# Substitutions in a minibinder against a Neisseria HigA antidote protein

The target was the addiction module antidote protein of the HigA family from Neisseria.

Target sequence: MKMHNPAHPGLVLKEYINGASITDIAKRLGVSRVALSRIVNAQSSITPEMAVRLSQLLNTSPDFWLNMQAGYDLWQIRQRKTFDIAPLFPEPPLSSMQTGARA

Starting minibinder sequence: MSEKFKEAEETIDIIEEEYDPDLAELFKKILEGFKQYAREEPEYVEPYAANILSFAGAAYRVTKRLALEEAEANQ

Co-folded model of the target and the binder:
């Protein structure tokens, strides 16, 4: 099954605030209109600071916005499949390590 | 608890099954958070439920639109 390209978090934000003034929302967030406009058009990432501001405005956790951004960024990287990196250590036997470590 | 929480769950399930399971997993975590807020602050149950339903709806519309655009590009 071919996975769909994940939505940039700015597009979800844009759809959620659709019908609201970008200028008003930016004022409420305490940021410039240009900064918010770039995010809602998927031209800039949601930074940790912006995630905190959005979480306060919208009653989410900051992690919600950051995790959505990370998922988008990771998908973009995975499309390249350019890294050939061997593990530093062989994979351990999972059953014996998990049993010994989990009391 | 509000019927909107159940509607949000149904929307998230559609996103999971049809569009973006990783996004759906994030929304499941936020949904549980909003339910916890509603248990702790009963006077805000409807605002919290409306908020998460609106978020899930926005995510659904965006992921559906992107899937349709990808399908058209592949014709």
């Amino acid at each position: 099954m071919k996975m769909h390209n994940p939505a940039h978090p700015g597009l979800v934000l844009k759809e959620y605030i659709n019908g609201a003034s970008i200028t008003d929302i930016a004022k409420r967030l305490g940021v410039s209109r240009v900064a918010l406009s770039r995010i809602v058009n998927a031209q800039s990432s949601i930074t940790p600071e912006m995630a905190v501001r959005l979480s306060q405005l919208l009653n989410t956790s900051p992690d919600f916005w950051l995790n959505m951004q990370a998922g988008y960024d990771l998908w973009q990287i995975r499309q390249r499949k350019t890294f050939d990196i061997a593990p530093l250590f062989p994979e351990p036997p999972l059953s014996s390590m998990q049993t010994g470590a989990r009391a | 608890m509000s019927e909107k929480f159940k509607e949000a769950e149904e929307t998230i399930d559609i996103i999971e099954e049809e569009y973006d399971p990783d996004l759906a997993e994030l929304f499941k975590k936020i949904l549980e958070g909003f339910k916890q807020y509603a248990r702790e602050e009963p006077e805000y149950v409807e605002p919290y439920a409306a908020n998460i339903l609106s978020f899930a709806g926005a995510a659904y519309r965006v992921t559906k639109r992107l899937a349709l655009e990808e399908a058209e590009a592949n014709q």

Every structure and effect described here was computed by a prediction model, not measured.

## Leu66→Ala

The starting design served as the first template. Its Leu66, in helix 3, rested against the target's Ala7. With alanine there, the mutant was predicted to bind far worse, and the model could not place it confidently on the target. A lone methyl group probably fell short of the surface that leucine had reached.

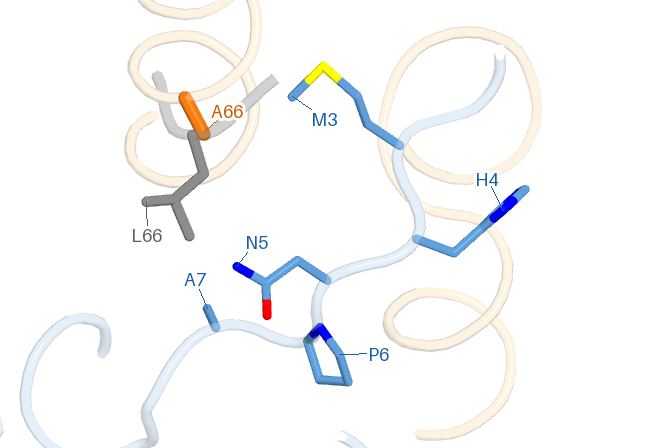
Leu66→Ala beside target residues Met3 to Ala7, with the old side chain in gray, the new one in orange and the target's residues in blue. Only one of the repeated predictions is pictured each time, with dashes for its possible hydrogen bonds; the text follows the consensus of the predictions, so the two can differ.

## Tyr48→Asn

Tyr48, also in the binder's helix 3, only grazed the target's Asn59. Replacing it with asparagine was expected to reduce affinity, and no reliable binding arrangement emerged. So slight a contact hardly explains the loss, though the ring may have supported the binder's own fold.

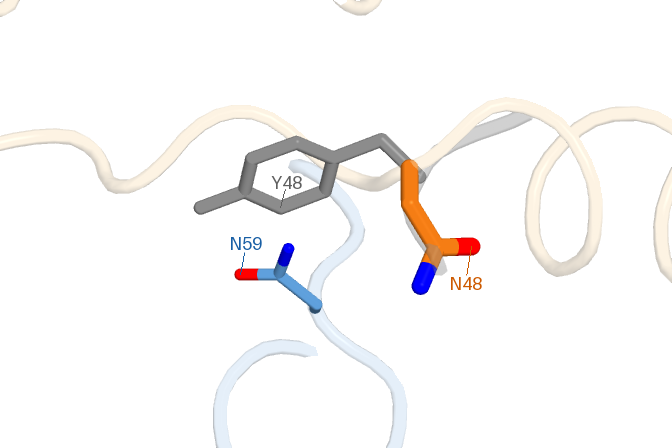
Tyr48→Asn near the target's Asn59.

## Phe55→His

Phe55 in helix 3 lay against the target's Tyr16, Thr60 and Trp65. The histidine mutant was much less likely to bind, by the model, and its position on the target became uncertain. Histidine's polar ring was probably a poor match for this largely aromatic patch.

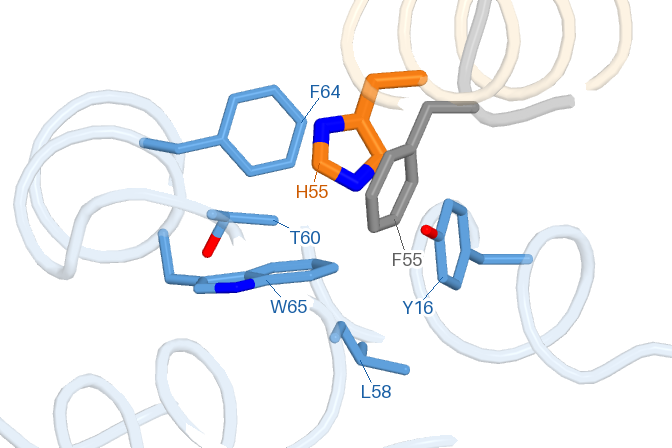
Phe55→His among the target's Tyr16, Thr60, Phe64 and Trp65.

## Glu70→Ser

Late in helix 3, Glu70 formed a hydrogen bond with the target's His4. Serine left predicted binding about the same, so the template was kept. The new residue made no lasting contact, while the binder's Tyr37 gained one with the target's Asn59. The bond to His4 appeared dispensable.

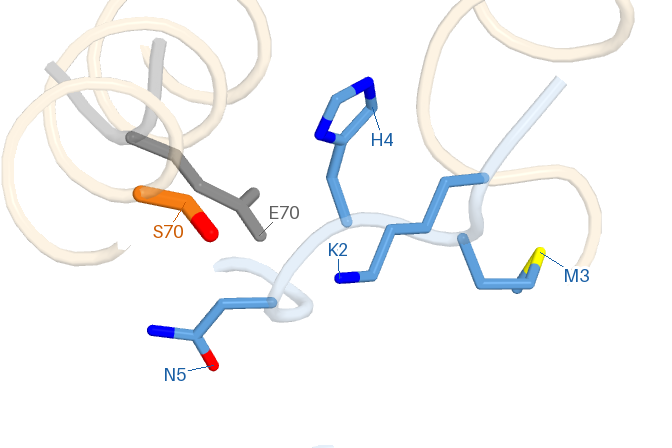
Glu70→Ser beside target residues Lys2 to Asn5.

## Leu66→Asn

Asparagine replaced the leucine that touched the target's Ala7. This substitution was predicted to impair binding severely, leaving no well-defined complex. Asparagine is close to leucine in size, but its amide is costly to bury without hydrogen-bond partners, which suggests that the site needed a nonpolar side chain.

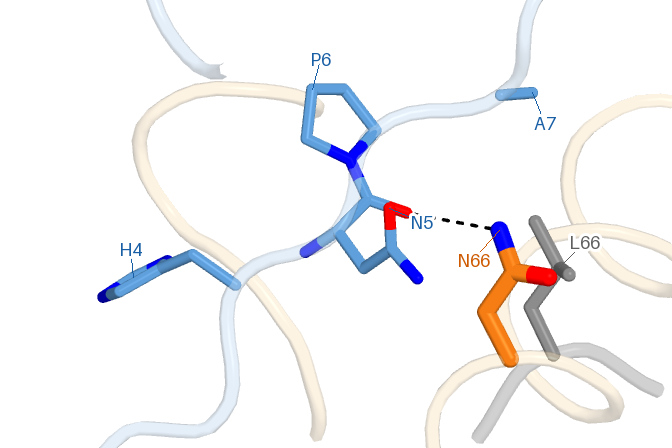
Leu66→Asn beside target residues His4 to Ala7.

## Glu70→Lys

Lysine reversed the charge of Glu70, the binder's partner for the target's His4. The mutant was predicted to bind worse and could not be positioned with confidence. Since serine had been tolerated, the likelier problem was the added positive charge, perhaps because the target's Lys2 lay nearby.

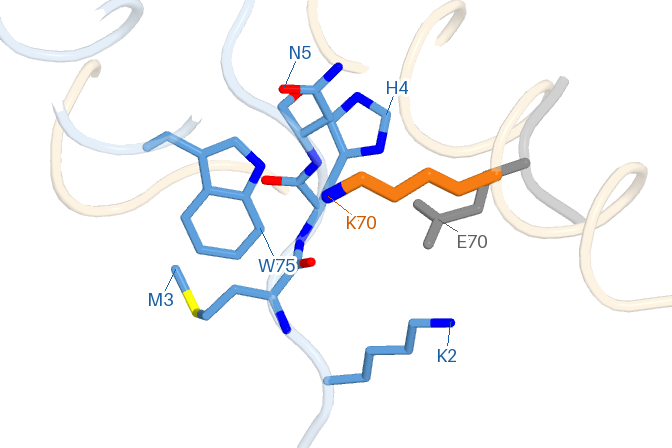
Glu70→Lys laid onto the template's pose, with target residues Lys2 to Asn5 and Trp75.

## Asp20→Phe

Asp20, in the loop between the binder's first two helices, brushed the target's Pro6 and Ala7. Phenylalanine was expected to reduce affinity sharply. The model found no convincing placement, possibly because a bulky ring did not fit where a small polar residue had helped the chain turn.

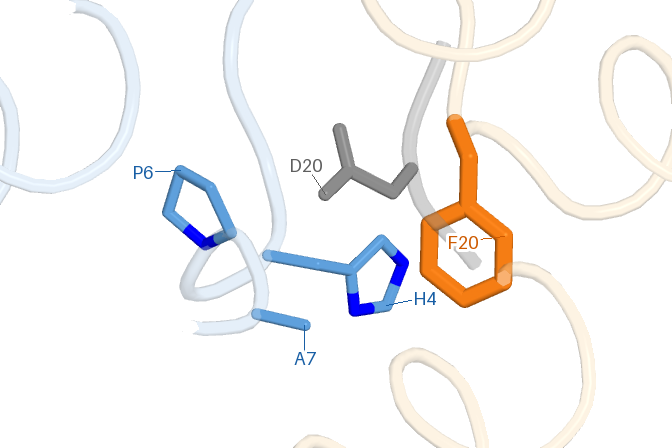
Asp20→Phe near the target's His4, Pro6 and Ala7.

## Leu66→Phe

Here the leucine facing the target's Ala7 gave way to a larger hydrophobic residue. By the model, binding became far less likely, with no dependable pose. Together with alanine and asparagine, phenylalanine suggested that this position depended on leucine's size and shape as well as its nonpolar character.

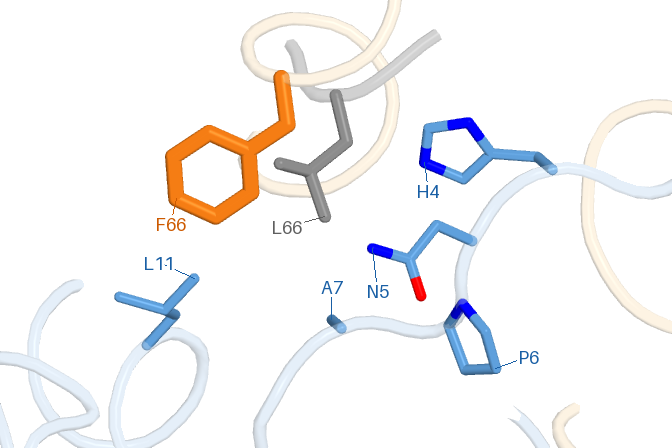
Leu66→Phe laid onto the template's pose, with target residues His4 to Ala7 and Leu11.

## Phe27→Leu

Phe27 in the binder's helix 2 pressed against the target's Phe64. Leucine was predicted to improve binding greatly, and this mutant became the template. Leu27 kept the contact with Phe64, and the binder's Tyr37 settled against the target's Asn59. That extra contact had also appeared with Glu70→Ser, to no benefit, so an easier fit of the smaller side chain against Phe64 is the more plausible explanation.

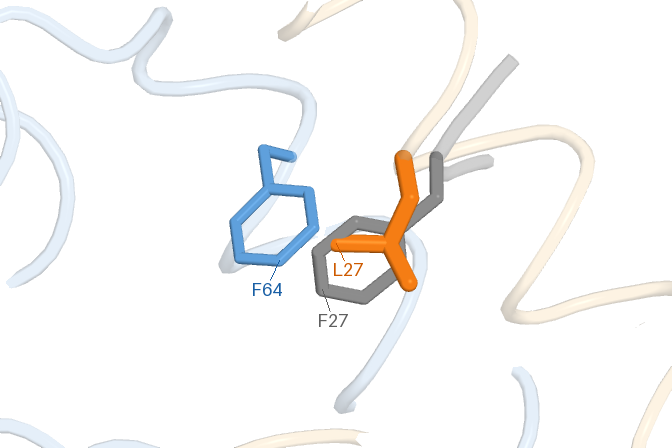
Phe27→Leu beside the target's Phe64.

## Asp20→Glu

Glutamate lengthened the binder's Asp20, which only skimmed the target's Pro6 and Ala7, while preserving its charge. The mutant was predicted to bind worse than the new template. Yet Glu20 lay against Pro6 and hydrogen-bonded to the backbone of Ala7, so the contacts do not explain the result. As with phenylalanine, the loop may have accommodated a larger residue poorly.

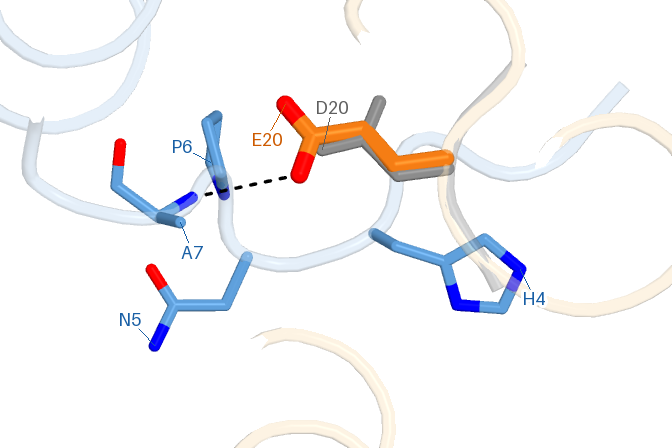
Asp20→Glu beside target residues His4 to Ala7.

## Pro21→Leu

Pro21, at the start of helix 2, had no consistent contact with the target in this template. Changing it to leucine was expected to reduce affinity substantially. Leu21 found no steady partner either, and the binder's Tyr37 lost touch with the target's Asn59. Proline restricts the backbone and often suits a helix's first turn, so the effect may have come through the binder's shape.

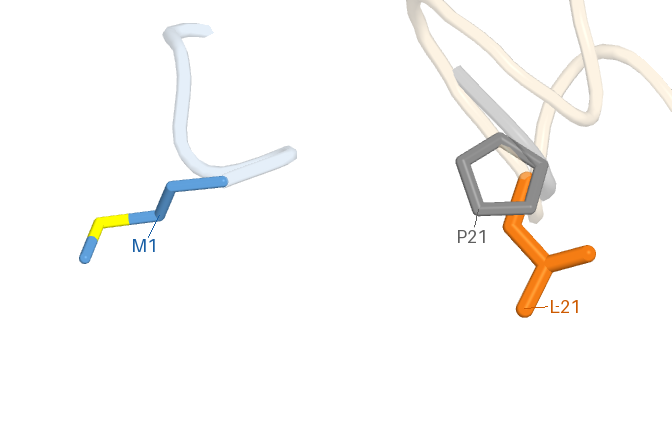
Pro21→Leu with the target's Met1.

## Leu26→Phe

Leu26 in helix 2 nestled against the target's Phe64, Asn67 and Met68. Phenylalanine made the design much less likely to bind, by the model, which could no longer settle on a complex. The rigid ring probably crowded this closely fitted stretch of target helix.

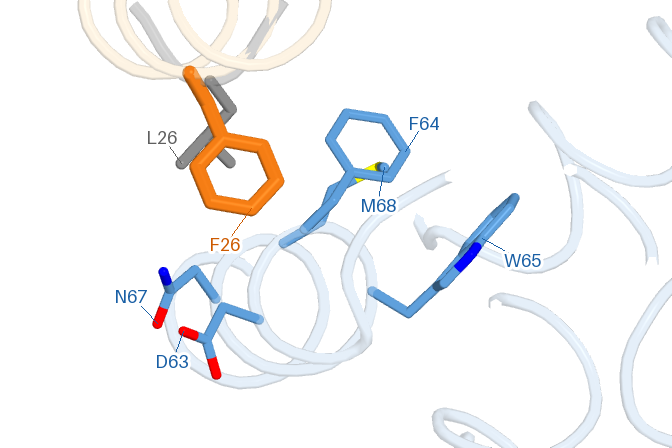
Leu26→Phe laid onto the template's pose, with the target's Phe64, Asn67 and Met68.

## Ile30→Lys

One turn further along helix 2, Ile30 touched the target's Thr60 and Phe64. Lysine was predicted to impair binding heavily. It traded those contacts for a hydrogen bond to the backbone of the target's Asn59, and the binder's Tyr37 lost its contact with that residue. The new bond apparently could not compensate for leaving Phe64.

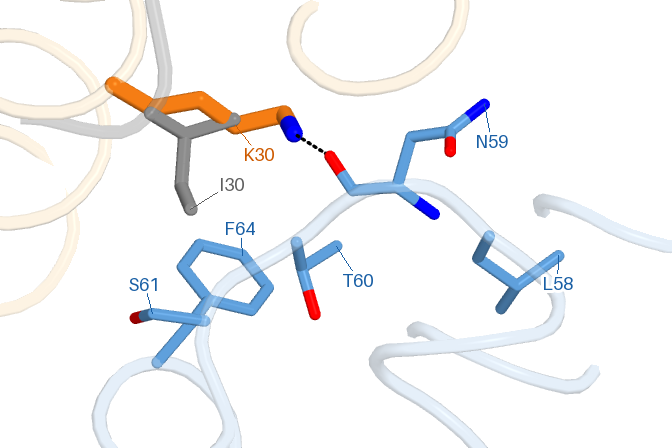
Ile30→Lys near the target's Asn59, Thr60, Ser61 and Phe64.

## Phe55→Leu

In the template, Phe55 contacted the target's Tyr16, Thr60, Phe64 and Trp65. The leucine mutant was predicted to bind better and became the template, carrying Leu27 with it.

Leu55 retained only the Tyr16 and Phe64 contacts. Elsewhere, the binder's Asn51 gained hydrogen bonds to the target's Tyr16 and Leu58 backbone, and the backbone of the binder's Glu17 bonded to the target's Lys2, while Tyr37 lost the target's Asn59. Unlike histidine, leucine reduced bulk while staying nonpolar, which may have let helix 3 sit more comfortably.

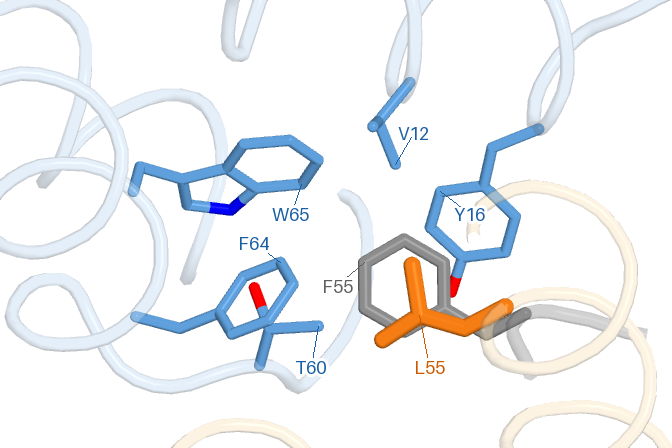
Phe55→Leu among the target's Val12, Tyr16, Thr60, Phe64 and Trp65.

## Glu18→Trp

Glu18 in helix 1 made only glancing contact with the target's Lys2. Tryptophan had little effect on predicted affinity and was not retained. It scarcely reached Lys2 either, suggesting that this position lay too far toward the rim to matter much.

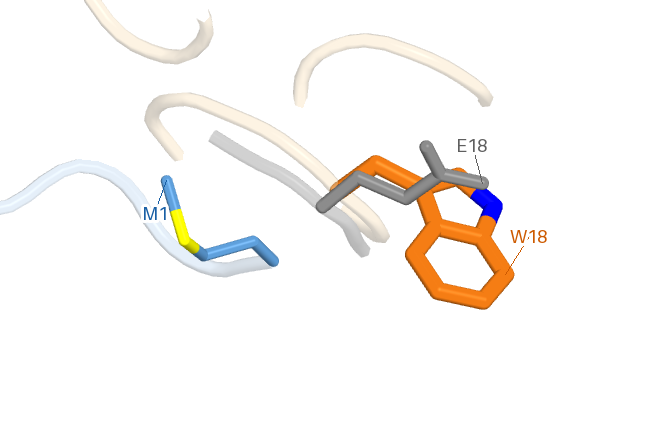
Glu18→Trp with the target's Met1.

## Ile30→Glu

This substitution put a negative charge where Ile30 met the target's Thr60 and Phe64. It was expected to enhance affinity, and it joined Leu27 and Leu55 in the template.

Glu30 lay against the target's Ser61 and Phe64 and hydrogen-bonded to both the side chain and backbone of Ser61. The binder's Phe34 and Tyr37 gained contacts with the target's Thr60 and Asn59, respectively, while its Glu17 and Asn51 lost their hydrogen bonds to the target. Glutamate probably suited the site because its carboxylate could accept hydrogen bonds, which lysine's charged tip cannot, while its side chain still reached Phe64.

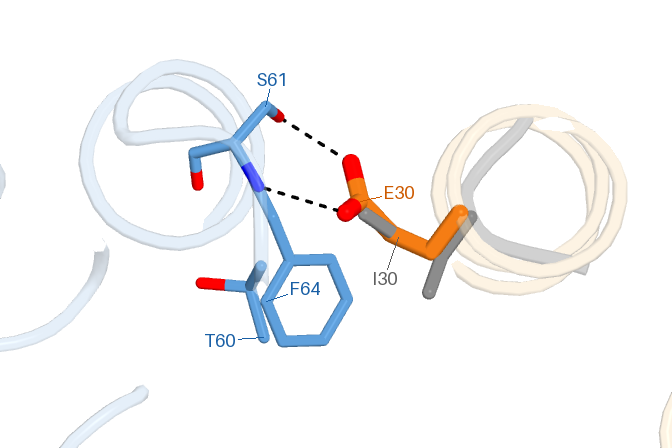
Ile30→Glu beside the target's Thr60, Ser61 and Phe64.

## Leu23→Gln

Leu23, early in helix 2, leaned on the target's Phe64 and Met68. The glutamine mutant was about as likely to bind, by the model, and the template stayed unchanged. Gln23 kept only Met68, while the binder's Asn51 regained its bonds to the target's Tyr16 and Leu58 backbone. The gains and losses may have balanced.

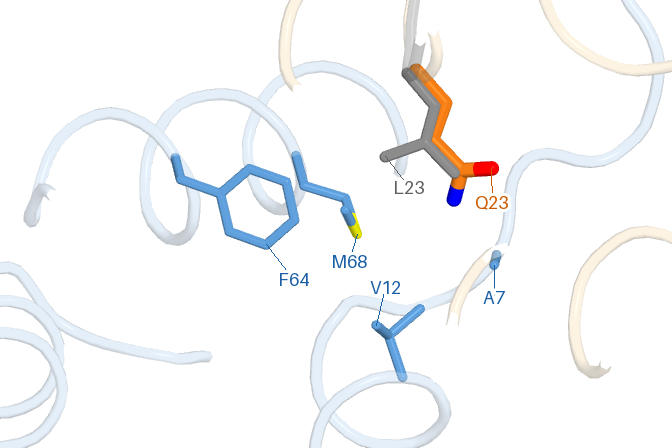
Leu23→Gln among the target's Ala7, Val12, Phe64 and Met68.

## Glu70→Asp

Aspartate shortened the binder's Glu70, which in this template rested on the target's His4. Predicted binding was essentially unchanged, and glutamate stayed. Asp70 lost His4 and merely brushed the target's Asn5, again suggesting that the His4 contact contributed little.

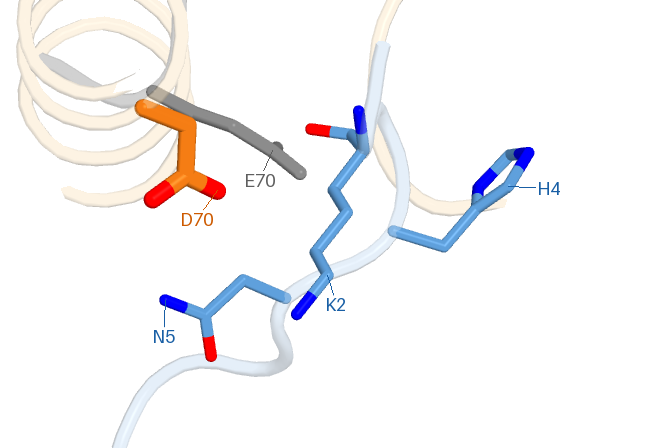
Glu70→Asp near the target's Lys2, His4 and Asn5.

## Phe27→Leu + Ile30→Glu + Phe55→Leu

The best design of the series combined these three substitutions. It was predicted to bind far better than the starting design, with a confidently modelled interface.

Final sequence: MSEKFKEAEETIDIIEEEYDPDLAELLKKELEGFKQYAREEPEYVEPYAANILSLAGAAYRVTKRLALEEAEANQ

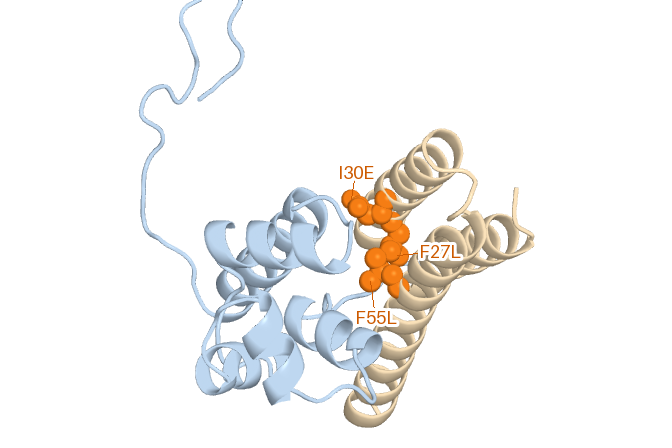
The whole final complex, with the target in pale blue, the binder in pale orange and the side chains from Phe27→Leu + Ile30→Glu + Phe55→Leu as orange spheres.

## What this target wants from a binder

The predictions favored a nonpolar core of moderately sized side chains around the target's Phe64, supplied by the binder's Leu23, Leu26, Leu27 and Leu55. Leucine was preferred to phenylalanine at positions 26, 27 and 55, while position 23 also tolerated glutamine. Beside this core, position 30 did best with glutamate, hydrogen-bonded to the target's Ser61. At position 66, against the target's Met3 and Ala7, leucine was strongly favored over the smaller, polar and aromatic alternatives tried.

Other contacts in the final model were never tested by substitution. The binder's Ser54, Ala58 and Val62 lined the target helix bearing Leu11, Val12, Glu15 and Tyr16, and its Arg61 and Arg65 formed salt bridges with Glu15. Its Phe34 and Tyr37 met the target loop around Asn59, and its Tyr19 paired backbone to backbone with the target's Met3.

The predictions argued against histidine at binder position 55 and lysine at 30 or 70. They also favored keeping the binder's Asp20, Pro21 and Tyr48, even though these residues made little direct contact with the target.